Variants of a helical minibinder against a bacterial rhodanese-related sulfurtransferase

Target sequence: MRALDRLQKWYADQCDGDWEHSFGIRIDTLDNPGWTVSVDLIDTVLQDKPYAPIRRGDSETDAQWLYCKVDSGRFEAAGGVACLPDMLEQFLCWAGY

Starting binder, 63 residues: MSEARRELRRRARREAAELRLALKRLYREHRRVAPSLSPEERAAVRRRIMDVFFMPASERAAQ

Modelled complex:
């Protein structure tokens, strides 16, 4: 299943009539160039799940650098122009989707 | 909705916005000074992006 379909399913599974009025997903661009992805985890089953940070920046090209972390109730990622599917995959695999 | 939950929501939104802004500022500063960067300079910019990305939110707010 493609990452976008799995992300849609994860989001739909969080929507209970309450969570989606306060929380959500943000995908944005950087002038760098690149992407950011931010996923709210507060009041989800992932809120206290450990995450091993990803640091693929020093040896990567402008298109393929990638940083991921979980911090303060959010999954955060930043990466190069070619990394959006991989950024989503990092979240989705960790979330069990 | 409890006051504690509202505070968590406000903090999460503020911290996400601050991180994104800090990353965008870093790139704009480099672009103005060096419109064409060598491979070494681009790698250095990526390392600085990493440093900002992993900086604790409390440290970013103190700047």
């Amino acid at each position: 299943m493609r990452a976008l379909d799995r992300l849609q399913k994860w989001y739909a599974d969080q929507c209970d009539g309450d969570w989606e009025h306060s929380f959500g997903i943000r995908i944005d661009t950087l002038d760098n160039p690149g992407w950011t992805v931010s996923v709210d985890l507060i009041d989800t089953v992932l809120q206290d799940k450990p995450y091993a940070p990803i640091r693929r920046g020093d040896s990567e090209t402008d298109a393929q650098w990638l940083y991921c972390k979980v911090d303060s109730g959010r999954f955060e990622a930043a990466g190069g122009v070619a990394c959006l599917p991989d950024m989503l995959e990092q979240f989705l695999c960790w979330a069990g989707y | 909705m409890s006051e504690a939950r509202r505070e968590l929501r406000r903090r999460a939104r503020r911290e996400a916005a601050e991180l994104r802004l800090a990353l965008k500022r870093l790139y704009r500063e480099h672009r103005r000074v060096a419109p064409s960067l060598s491979p070494e300079e681009r790698a250095a910019v990526r390392r600085r992006i990493m440093d900002v990305f992993f900086m604790p939110a409390s440290e970013r707010a103190a700047q």

The site is a face of the sulfurtransferase's strands and the loops around it. Binder helix 1 runs from target Ile42 and Asp43, past Arg74 and Glu76, to Asp31 and Asn32, while helix 2 covers target Trp65, Tyr67 and Lys69. All structures and binding effects here are computed, not measured. Each step makes one swap in the baseline, the best design so far.

We begin with p.Glu15Arg in helix 1, where the glutamate forms a salt bridge with target Arg74. The variant scores below the starting design, which stays the baseline. It has no reliable pose, but placing a positive charge beside that arginine plausibly turns attraction into repulsion.

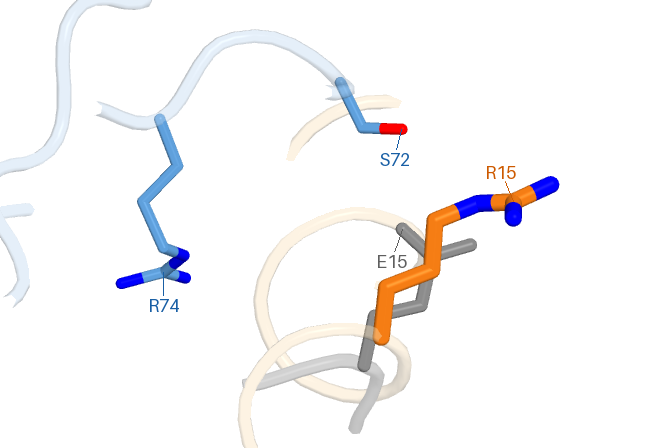
The p.Glu15Arg swap near target Ser72 and Arg74, with the old side chain gray, the new one orange and target residues blue. Only one of the repeated predictions is pictured each time, with dashes for its possible hydrogen bonds; the text counts only contacts that most of the models share.

Near the start of helix 1, p.Arg5Gln replaces an arginine that rests against target Asp43 and pairs with its charge. The modelled interaction gets weaker. The glutamine's position is uncertain, though a neutral amide cannot supply the salt bridge.

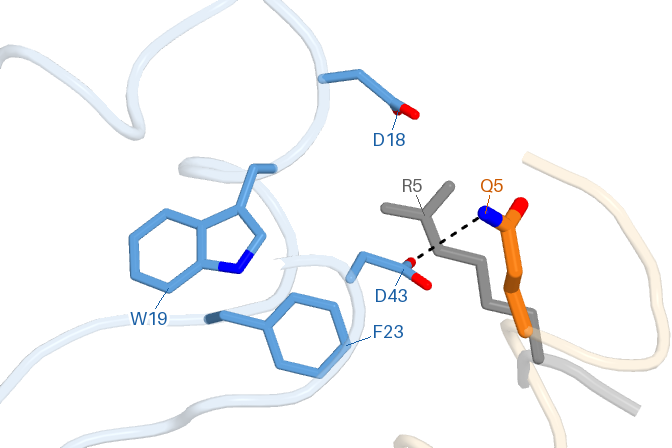
Binder p.Arg5Gln with target Asp18, Trp19, Phe23 and Asp43.

With p.Arg5Tyr, the same partner of target Asp43 becomes aromatic. This is computed to be unfavorable. No dependable pose emerges; presumably a ring does not make up for the charge, even with target Phe23 nearby.

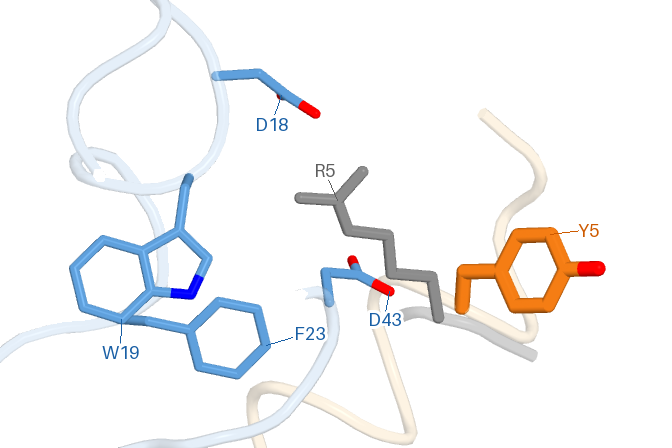
Binder p.Arg5Tyr with target Asp18, Trp19, Phe23 and Asp43.

In helix 2, p.Arg46His changes an arginine that hydrogen-bonds to the target backbone at Gly57 and Glu60, lies against Thr61 and Trp65, and pairs with Asp62, while its own backbone bonds to Tyr67. The swap is predicted to be tolerated, without gain, so the baseline stands. Histidine settles against target Asp58, Ser59, Glu60 and Trp65. Binder Arg42 loses its salt bridge to Asp62 as binder His30 gains a hydrogen bond to Glu60, suggesting that this loop accepts alternative arrangements.

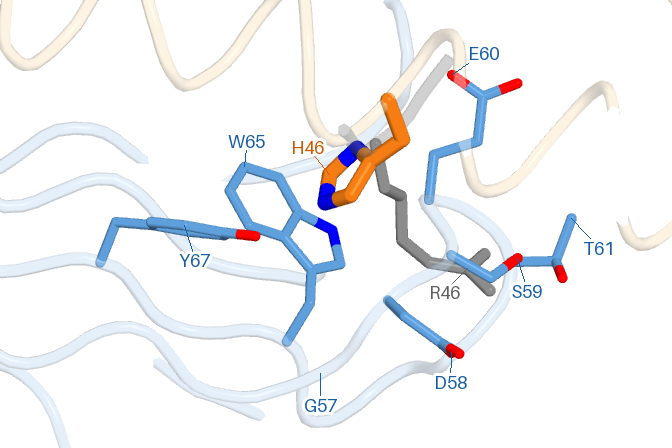
Binder p.Arg46His beside target Gly57 through Thr61, Trp65 and Tyr67.

Back in helix 1, p.Arg5Met puts a flexible, uncharged chain in place of the arginine paired with target Asp43. The variant is expected to be a weaker binder and cannot be placed with confidence. Three different neutral replacements all fall short, which points to the positive charge as what matters.

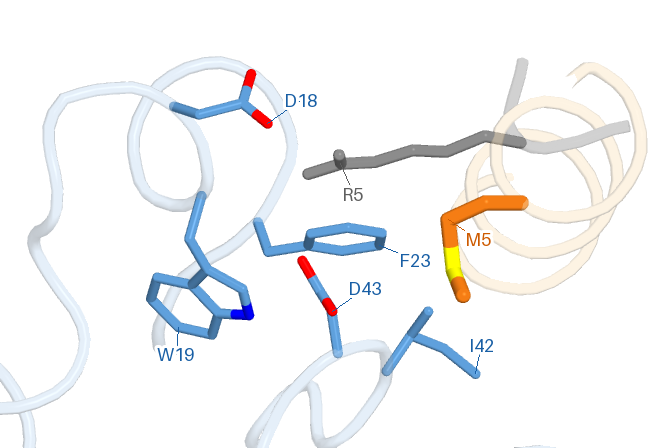
Binder p.Arg5Met among target Phe23, Ile42 and Asp43.

The swap p.Ala12Ser adds a hydroxyl to a helix 1 residue whose backbone hydrogen-bonds to target Arg74. The modelled interaction gets stronger, and this becomes the baseline. Serine bonds to target Asp40 instead, and binder Arg5 and Arg9 gain contacts with target Phe23 and the His21 backbone, respectively. A small polar group probably suits this polar patch.

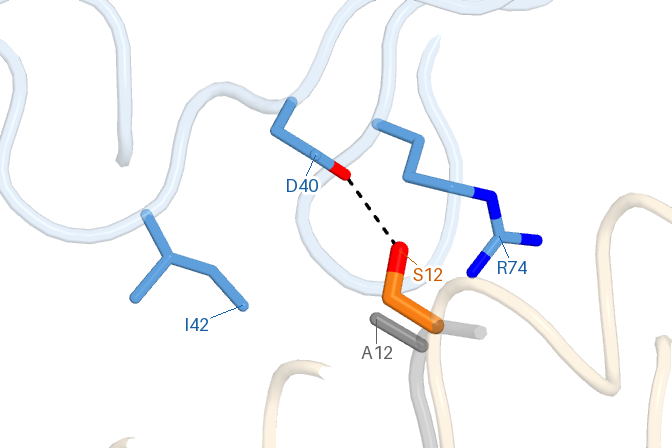
Binder p.Ala12Ser with target Asp40, Ile42 and Arg74.

Further along helix 1, p.Leu23His replaces a leucine that leans on target Leu30 and bonds through its backbone to Asn32. It scores far below the baseline. There is no trustworthy pose to inspect, but a rigid, polar ring may be a poor neighbor for the target's leucine.

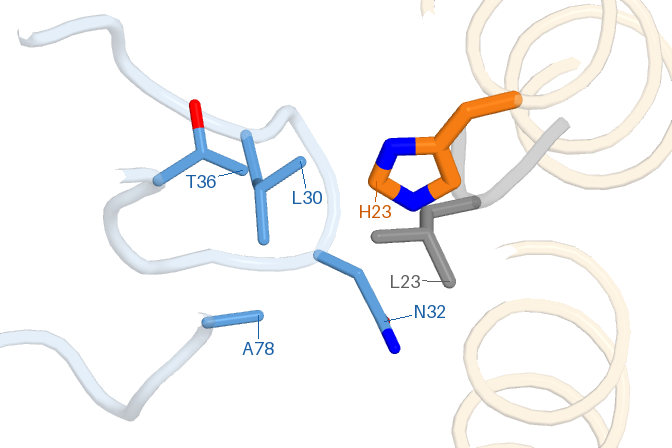
Binder p.Leu23His with target Leu30, Asn32, Thr36 and Ala78.

In helix 2, p.Met50Phe alters a methionine lying against target Tyr67. The swap is predicted to be damaging, and the binding geometry is left unresolved. Perhaps the stiff ring cannot follow the surface as methionine does.

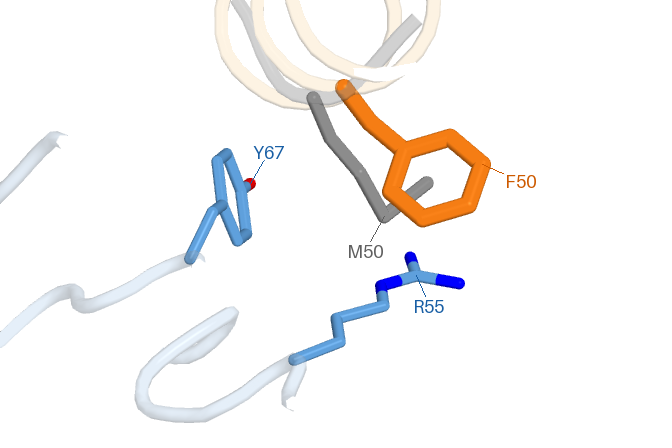
Binder p.Met50Phe beside target Arg55 and Tyr67.

The next step, p.Leu19Lys, puts a charge where a helix 1 leucine rests on target Glu76. The modelled interaction gets much weaker. One might imagine a new salt bridge, but no credible pose supports it. Lysine may be too costly to strip of water here, and target Lys69 is also close.

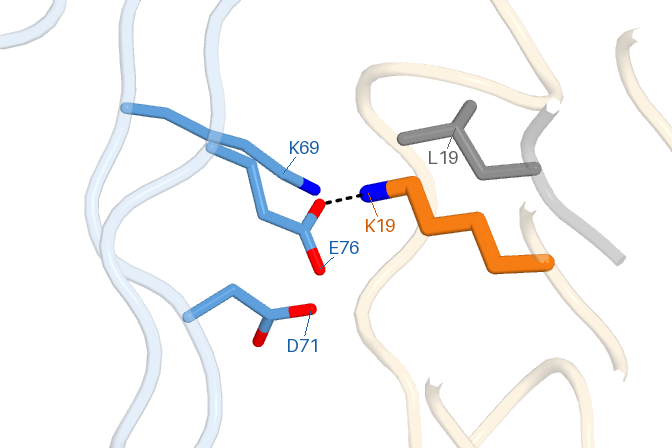
Binder p.Leu19Lys with target Lys69, Asp71 and Glu76.

With p.Phe54Met, helix 2 gives up a ring that contacts target Arg55, Tyr67 and Lys69. This scores far above the baseline and is carried forward with Ser12. Methionine keeps those partners and also reaches target Cys68, while binder Ser12 switches from target Asp40 to Arg74. The flexible chain likely fits the strand more closely, letting helix 1 adjust too.

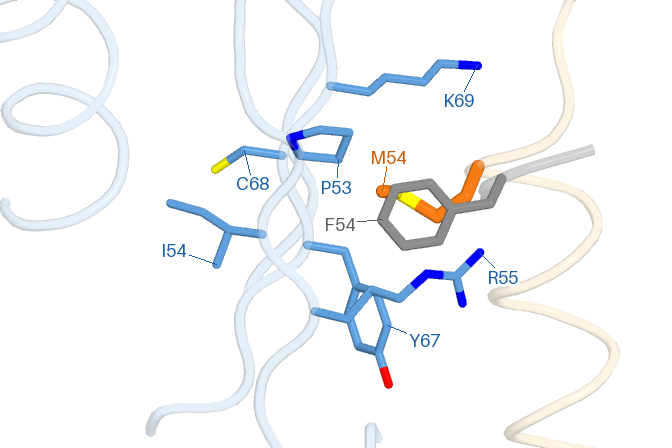
Binder p.Phe54Met against target Arg55, Tyr67, Cys68 and Lys69.

On this new background comes p.Met50Phe again, with the methionine now touching target Trp65 as well as Tyr67. It is computed to be unfavorable, so Met50 stays. The ring keeps Tyr67 but trades Trp65 for Arg55, and binder Ser12 returns from target Arg74 to Asp40. Both attempts are consistent with a need for a pliable side chain here.

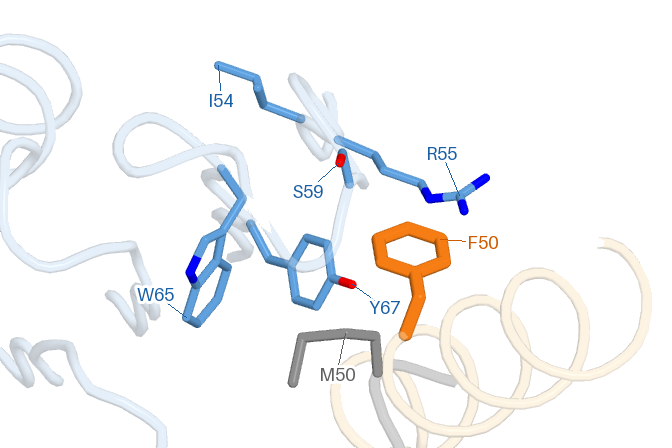
Binder p.Met50Phe with target Arg55, Ser59, Trp65 and Tyr67.

Late in helix 1, p.Tyr27Asn shortens a residue that sits against target Asn32 and hydrogen-bonds to Ser59. The result is expected to be a much weaker binder. Its placement is unreliable, but asparagine is probably too small to cover these loops as the ring does.

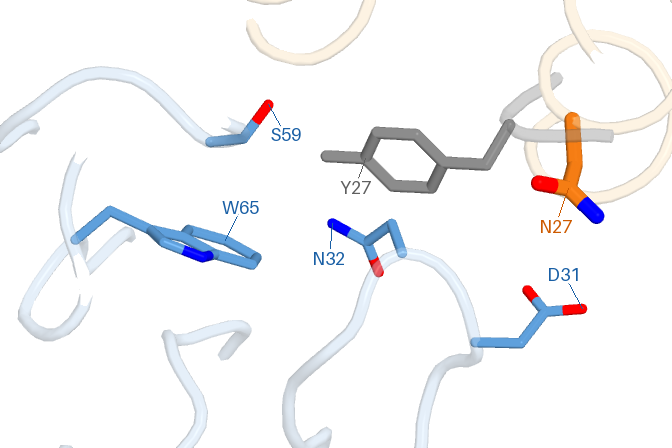
The p.Tyr27Asn variant laid onto the baseline's pose, with target Asp31, Asn32, Ser59 and Trp65.

The swap p.Phe53His changes a helix 2 residue nestled among target Tyr67, Glu76, Ala77 and Ala78, its backbone bonded to Lys69. This is predicted to be severely damaging. With no convincing pose, I can only infer that this patch of strand needs a larger, less polar ring than histidine's.

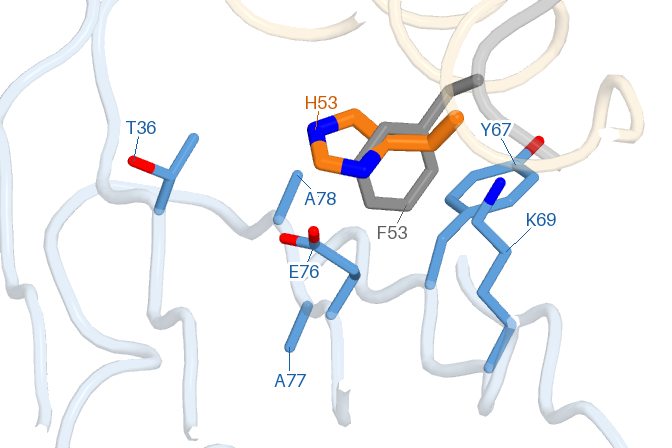
Binder p.Phe53His among target Tyr67, Lys69, Glu76, Ala77 and Ala78.

In the middle of helix 1, p.Ala16Gly removes a methyl group that touches target Arg74. The modelled interaction gets much stronger, and Gly16 joins the baseline. Glycine only grazes target Arg74 and Glu76, but binder Ser12 now meets target Ile42 and the Ser72 backbone, and binder Arg13 reaches Ser22. Target Arg74 loses its bonds to the side chains of binder Ser12 and Glu15. Glycine usually costs helix stability, so the benefit may come from letting the helix sit closer.

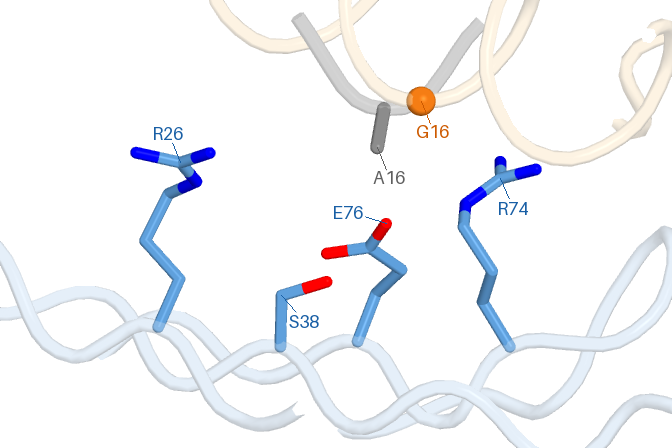
Binder p.Ala16Gly with target Arg26, Ser38, Arg74 and Glu76.

Next, p.Leu23Met replaces a helix 1 leucine that by now only brushes target Leu30 and Thr36. It scores level with the baseline and is not kept. Methionine makes no lasting target contact. Set against histidine on the earlier background, this suggests that nonpolar character matters more here than any particular contact.

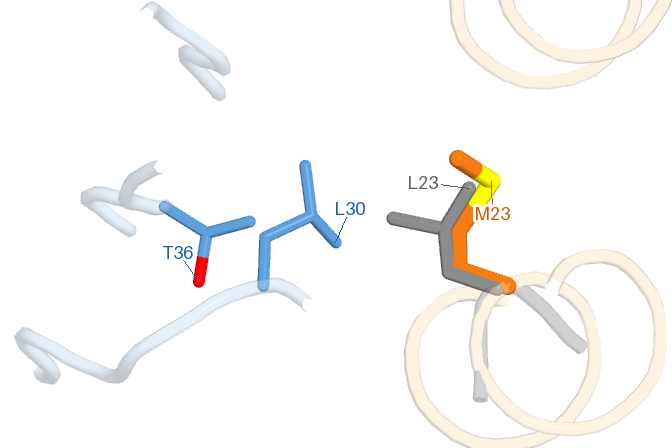
Binder p.Leu23Met near target Leu30 and Thr36.

With p.Tyr27Phe, the hydroxyl comes off a ring now lying on target Leu30, Asp31 and Asn32. The swap is predicted to be tolerated but no better, so tyrosine remains. Phenylalanine contacts target Leu30, Asn32 and Ser59. Together with the asparagine result, this implies that the ring does most of the work.

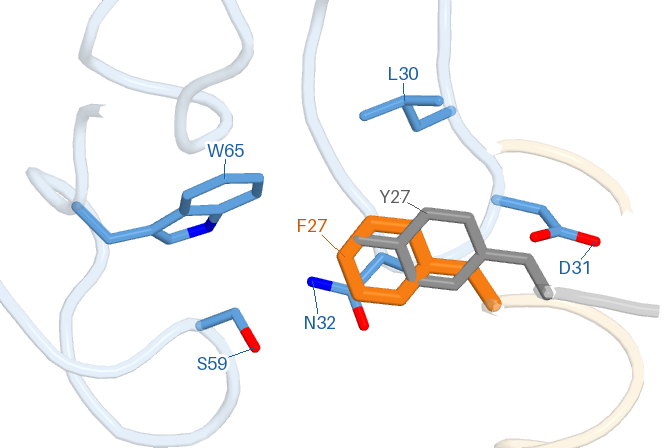
Binder p.Tyr27Phe with target Leu30, Asp31, Asn32, Ser59 and Trp65.

The best design, p.Ala12Ser/p.Ala16Gly/p.Phe54Met, scores far above the start and has a confidently modelled interface: MSEARRELRRRSRREGAELRLALKRLYREHRRVAPSLSPEERAAVRRRIMDVFMMPASERAAQ

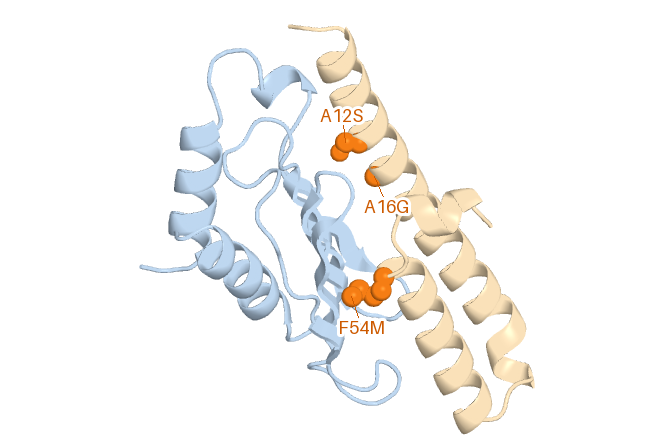
The whole final complex, with the target pale blue, the binder pale orange and side chains that differ from the start as orange spheres.

For this target, the predictions favor a helix 1 with a positive charge at position 5 for target Asp43, a small hydrogen-bonding residue at 12, and glycine at 16 opposite target Arg74. They also favor leucine at 19 over target Glu76, a nonpolar chain at 23, and an aromatic ring at 27 beside target Asn32. On helix 2, they prefer Phe53 with flexible methionines at 50 and 54, all gathered around target Tyr67, while position 46 takes arginine or histidine. The changes they disfavor in the binder are neutral residues at 5, positive charges at 15 or 19, histidine at 23 or 53, a short polar chain at 27, and phenylalanine at 50 or 54.